# Side-chain substitutions in a nanobody designed against RacC

The target is Protein RacC, and the binder is a 117-residue nanobody (VHH).

Target sequence: MITNYEATVVTTDDIVHEVNLEGKRIGYVIKTENKETPFTVVDIDGPSGNVKTLDEGVKKMCLVHIGKNLPAEKKAEFLATLIAMKLKGEI

Starting nanobody: EVQLVESGGGLVQPGGSLTLSCAASGFTSGINEMAWYRQAPGKKRELVAFIDDDGFINYMDSVKGRFTISRDNAKNSVYLQMNSLRAEDTAVYYCAARKSGREFLSWGQGTLVTVSS

The site lies mostly on β-strands of RacC. It combines a largely nonpolar surface (I15, V16, Y28, I30, V42) with several threonines and the charged side chains of D13, E18, R25 and D43. Numbering is sequential along each chain and follows no antibody scheme.

All structures, and all gains, losses and neutral effects described here, are computed rather than measured. Each mutant is made from and compared with the template, the best design so far, which is initially the starting nanobody.

## 1. N32Y

The N32Y variant is predicted to bind RacC worse than the template. N32, in CDR1, hydrogen-bonds to target E18 and R25, whereas the mutant has no reliable placement on the target. A tyrosine ring is probably too bulky to reproduce the bonds of the small amide.

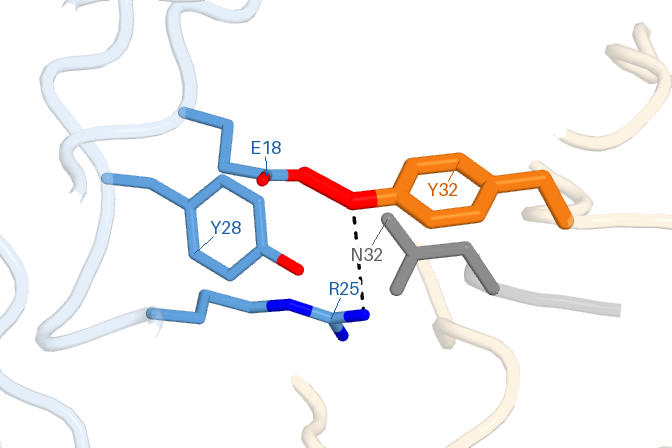
N32Y beside target E18, R25 and Y28, with the old side chain in gray, the new one in orange and target residues in blue. Here and below, any dashes link polar atoms that lie close in one sampled model; the discussion ignores those that don't recur across predictions.

## 2. F56K and N58K

With F56K and N58K in CDR2, RacC is expected to be engaged less well. In the template, F56 lies against target R25 through Y28, D43 and I44, and N58 against target I30 and V42. No dependable complex emerges for the mutant. Lysines plausibly suit this mostly nonpolar surface poorly, although their effects cannot be separated.

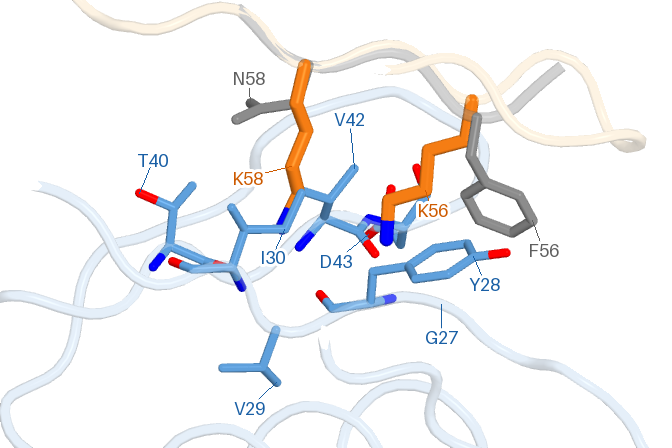
F56K and N58K overlaid on the template's pose, with target G27, Y28, V29, I30, T40, V42 and D43.

## 3. L105D

Variant L105D shows a loss in predicted affinity. L105, in CDR3, rests against target T12 and D13, and without it the binding mode becomes uncertain. Aspartate offers less packing surface and may also repel target D13.

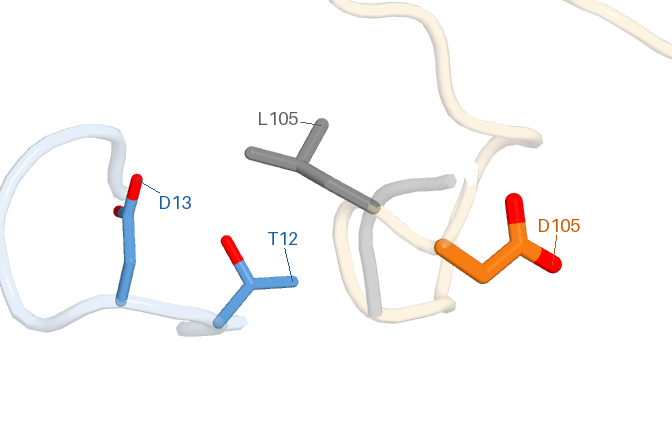
L105D with target T12 and D13.

## 4. R102P

The R102P variant binds worse in the model. R102, in CDR3, only grazes target V10, so its contacts do not explain why the mutant lacks a clear orientation. Proline may restrict the shape of the loop.

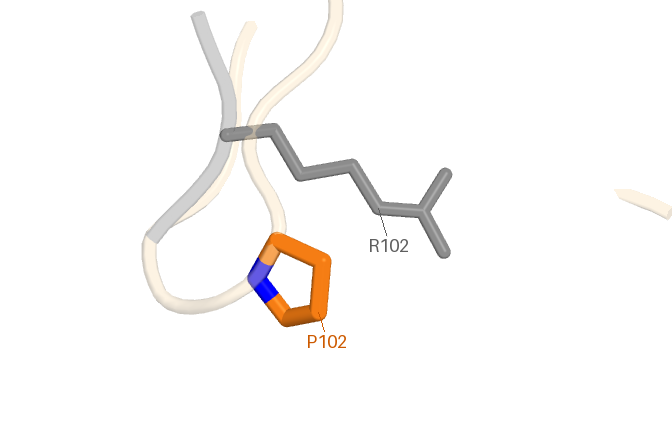
R102P overlaid on the template's pose, with no target residue near enough to draw.

## 5. N58F

With N58F in place, RacC is predicted to be engaged far better. The new CDR2 side chain keeps the asparagine's contacts with target I30 and V42 and also reaches target T40. An aromatic ring probably covers these β-branched side chains more fully than a polar amide does. This mutant becomes the template.

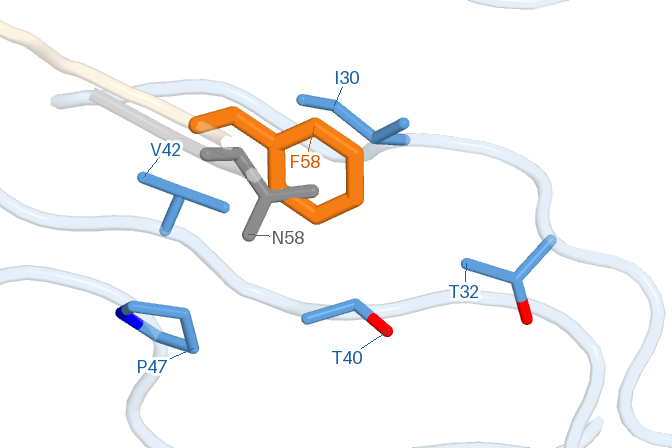
N58F with target I30, T32, T40, V42 and P47.

## 6. D52V

Variant D52V shows a loss in computed affinity. D52, in CDR2, forms a salt bridge with target R25 and both hydrogen-bonds to and packs against target Y28. Valine keeps only the packing, and the neighbouring D53 also loses its bridge to target R25. Nanobody F56 trades target I26 and G27 for V42, and nanobody M60 meets target T32, but these contacts apparently cannot replace the polar ones.

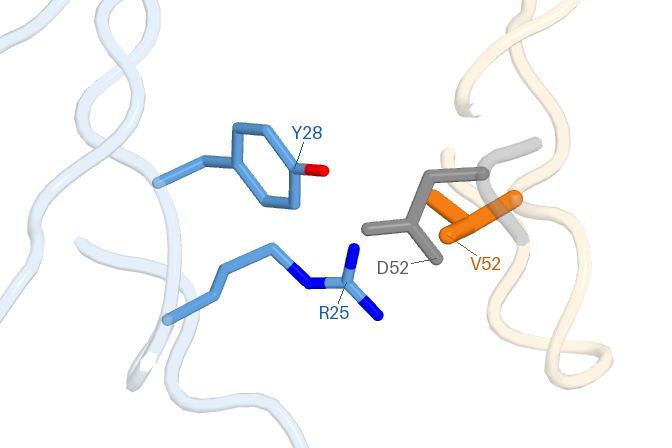
D52V with target R25 and Y28.

## 7. D52G

The D52G variant is predicted to bind far worse, and it adopts no convincing position on RacC. Glycine has no side chain to offer target R25 or Y28, and it may also loosen CDR2.

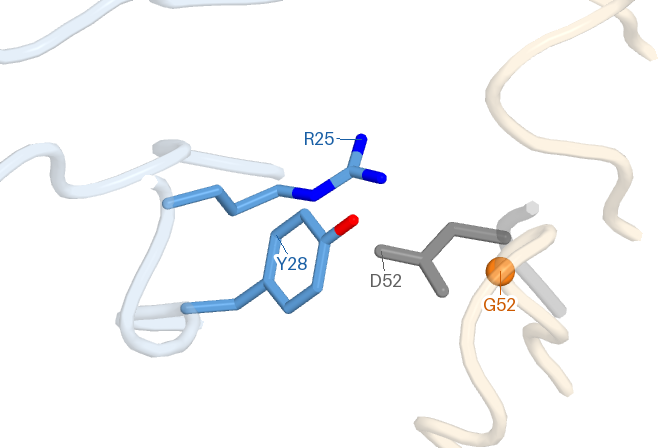
D52G with target R25 and Y28.

## 8. F50V and D52E

With F50V and D52E in CDR2, modelled binding is far weaker, and the complex is poorly defined. Valine removes the ring that lies against target Y28 and I30, while glutamate lengthens the side chain that pairs with target R25. Either change, or both, could be responsible.

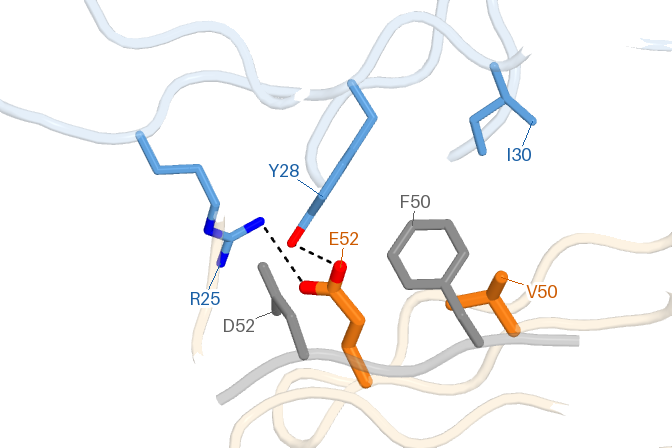
F50V and D52E with target R25, Y28 and I30.

## 9. F104N

Variant F104N shows essentially no change in predicted affinity. Both side chains merely brush target T12, which suggests that this CDR3 position contributes little. The template keeps F104.

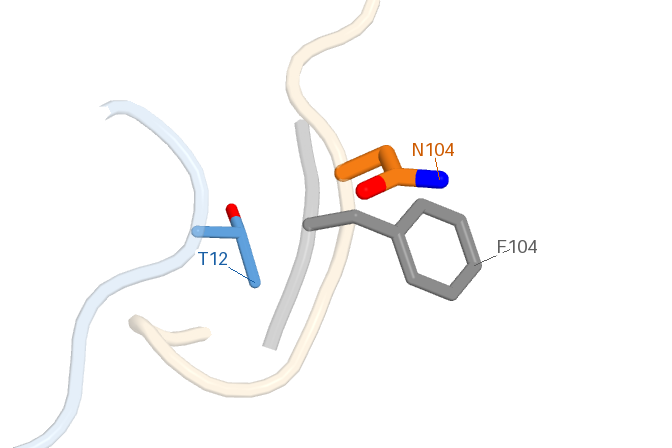
F104N with target T12.

## 10. R98Q

The R98Q variant is expected to bind far worse. R98, in CDR3, lies against target T12 and forms a salt bridge with target E18. Glutamine is shorter and neutral, and the mutant cannot be placed reliably, probably because this ion pair is lost.

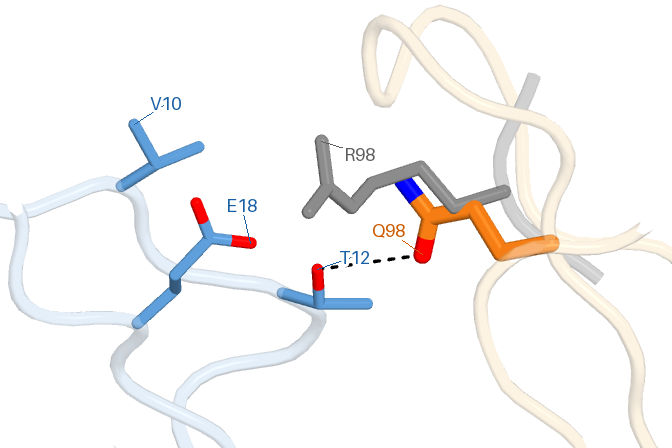
R98Q with target V10, T12 and E18.

## 11. D52R

With D52R in place, RacC is engaged far less well in the model, and no trustworthy arrangement results. A long cation replaces the acid that binds target R25 and Y28, which likely brings both repulsion and crowding.

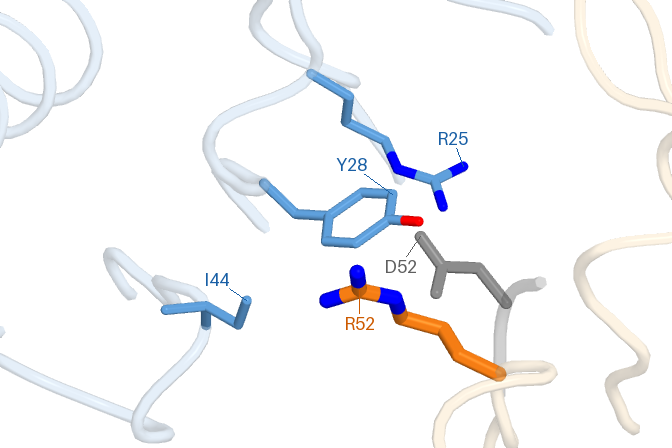
D52R with target R25, Y28 and I44.

## 12. L105Y

Variant L105Y shows a gain in predicted affinity. In the current template the leucine packs only against target T12, whereas tyrosine spans T12 and D13. Target D13 also changes partners, losing a hydrogen bond from nanobody Y37 and gaining a salt bridge with framework R45. Both the broader packing and the new ion pair may contribute. The template now carries N58F and L105Y.

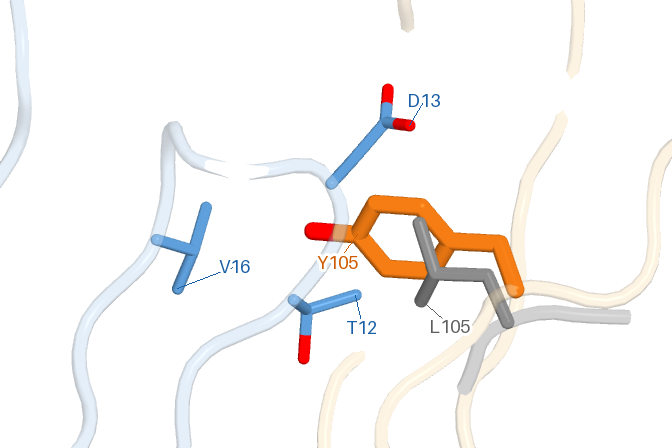
L105Y with target T12, D13 and V16.

## 13. D52M

The D52M variant is computed to bind far worse, with no well-defined binding mode. Methionine can pack, but it cannot reproduce the carboxylate's bonds to target R25 and Y28. Nonpolar bulk appears to be a poor substitute here.

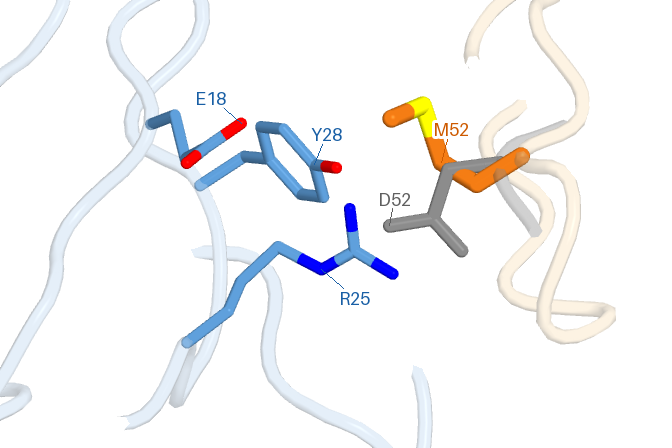
D52M with target E18, R25 and Y28.

## 14. I57L

With I57L in place, RacC is predicted to be engaged about as well as by the template. I57, in CDR2, makes only marginal contact with target V42 and G46, and leucine only with V42. Nanobody F50 loses its packing against target V16, and nanobody E33 no longer sits near the like-charged target E18, with no evident net effect. The substitution is not retained.

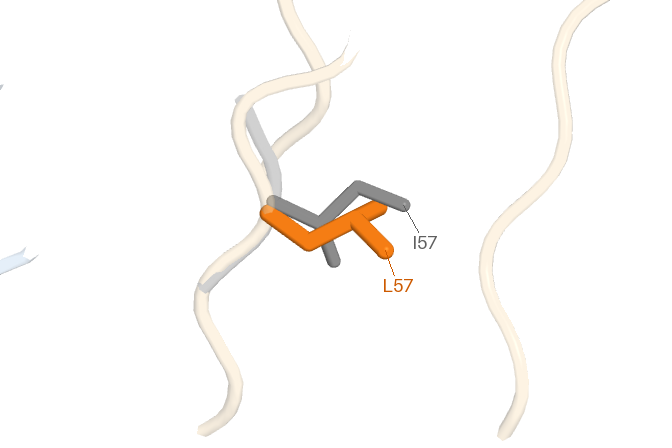
I57L, with no target residue near enough to draw.

## 15. Y105S

Variant Y105S shows a loss in modelled affinity. Serine makes no persistent contact where tyrosine covers target T12 and D13. Nanobody R45 loses its bridge to target D13, and nanobody N32 its hydrogen bonds to target E18 and R25. New hydrogen bonds, from nanobody E33 to target Y28 and nanobody Y37 to target D13, do not appear to compensate. Together with L105D and L105Y, this suggests that position 105 needs a large packing surface.

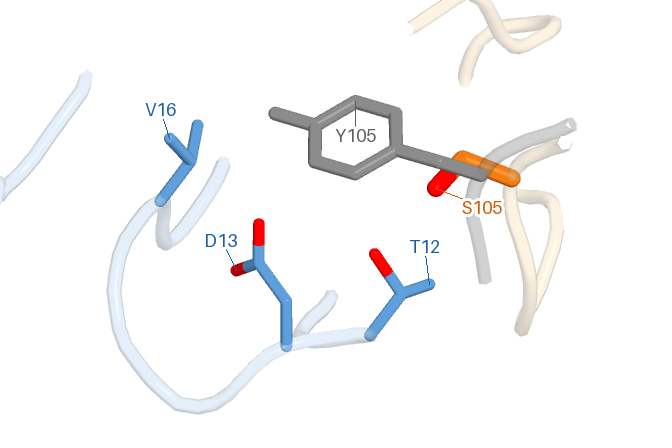
Y105S with target T12, D13 and V16.

## 16. D54A and F56V

The variant combining D54A and F56V in CDR2 is predicted to bind better. Alanine gives up a salt bridge with target R25 and only skims that residue and target I44. Valine keeps the packing against target Y28, D43 and I44 but not R25 through G27, while nanobody F58 gains contact with target T32.

These changes are mostly losses and do not readily explain the improvement. Smaller side chains may let the loop settle more favorably, but neither substitution can be credited alone. Both join the template.

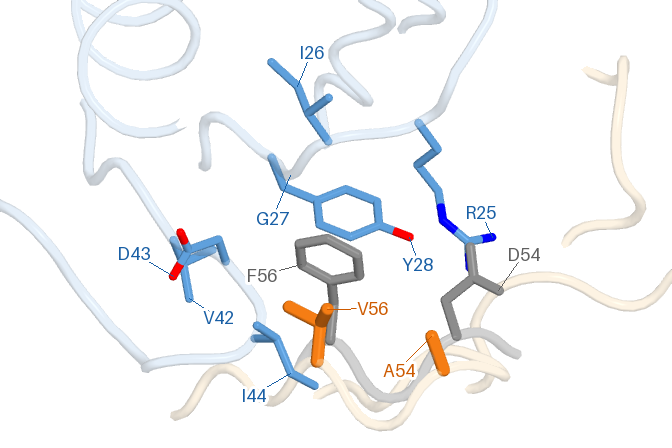
D54A and F56V with target R25, I26, G27, Y28, V42, D43 and I44.

## 17. D52E

With D52E in place, RacC is expected to be engaged far less well. Glutamate retains the salt bridge to target R25 and both interactions with target Y28, so its own contacts do not account for the loss. Among the changes elsewhere, nanobody N32 loses hydrogen bonds to target R25 and Y28, and nanobody E46 approaches the like-charged target E33, although nanobody F58 and M60 gain packing. The extra methylene may preserve local bonds at the cost of shifting the wider interface.

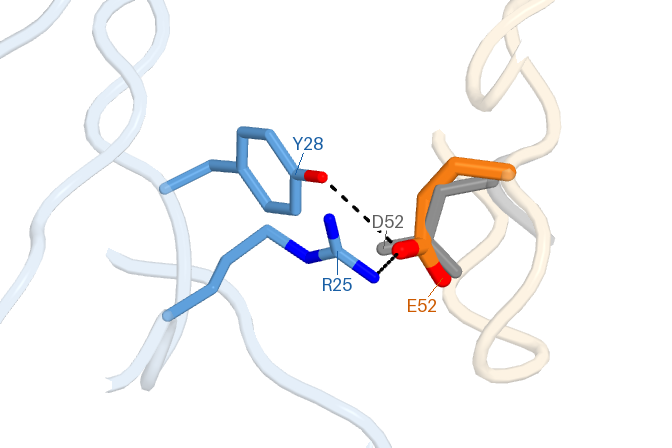
D52E with target R25 and Y28.

## 18. D52Y and R98N

The variant with D52Y and R98N shows a large loss in predicted affinity, and its position on RacC is unresolved. The template's D52 pairs with target R25 and bonds to Y28, while its R98 pairs with target E18 and bonds to T12. Both charges disappear together. Earlier mutants show that each position is sensitive, but their shares here are unknown.

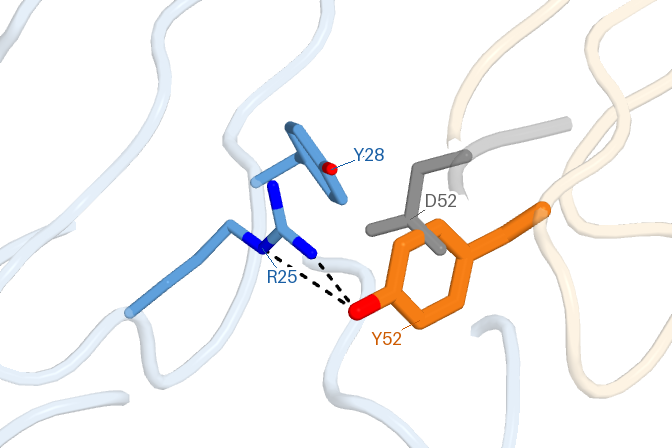
D52Y with target R25 and Y28.

## The resulting design

The best design is mutant 16, which carries D54A, F56V, N58F and L105Y. It is predicted to bind far better than the starting nanobody, and its interface is modelled with confidence.

Final nanobody: EVQLVESGGGLVQPGGSLTLSCAASGFTSGINEMAWYRQAPGKKRELVAFIDDAGVIFYMDSVKGRFTISRDNAKNSVYLQMNSLRAEDTAVYYCAARKSGREFYSWGQGTLVTVSS

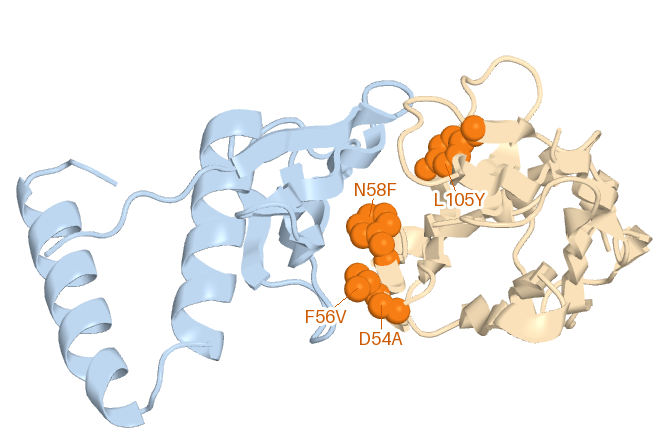
The final complex, with RacC in pale blue, the nanobody in pale orange and the side chains from D54A, F56V, N58F and L105Y as orange spheres.

## What RacC wants from a binder

The predictions favor two charged anchors on the nanobody: aspartate at 52 for target R25 and Y28, and arginine at 98 for target E18. At 52, length appears to matter along with charge, since even glutamate fares poorly. Nanobody N32 and D53 complete this polar network, whereas the acid at 54 is dispensable, at least alongside F56V.

Around these anchors, the predictions favor nonpolar and aromatic packing: phenylalanine at 58 over target I30, T32 and T40, and tyrosine at 105 against target T12. Nanobody F50 covers target V16, Y28 and I30, and valine suffices at 56 when paired with D54A. Positions 57 and 104 tolerate the substitutions tried, without benefit.

The models argue against replacing D52, neutralizing R98, or introducing tyrosine at 32, lysines at both 56 and 58, proline at 102, or a small polar or acidic side chain at 105.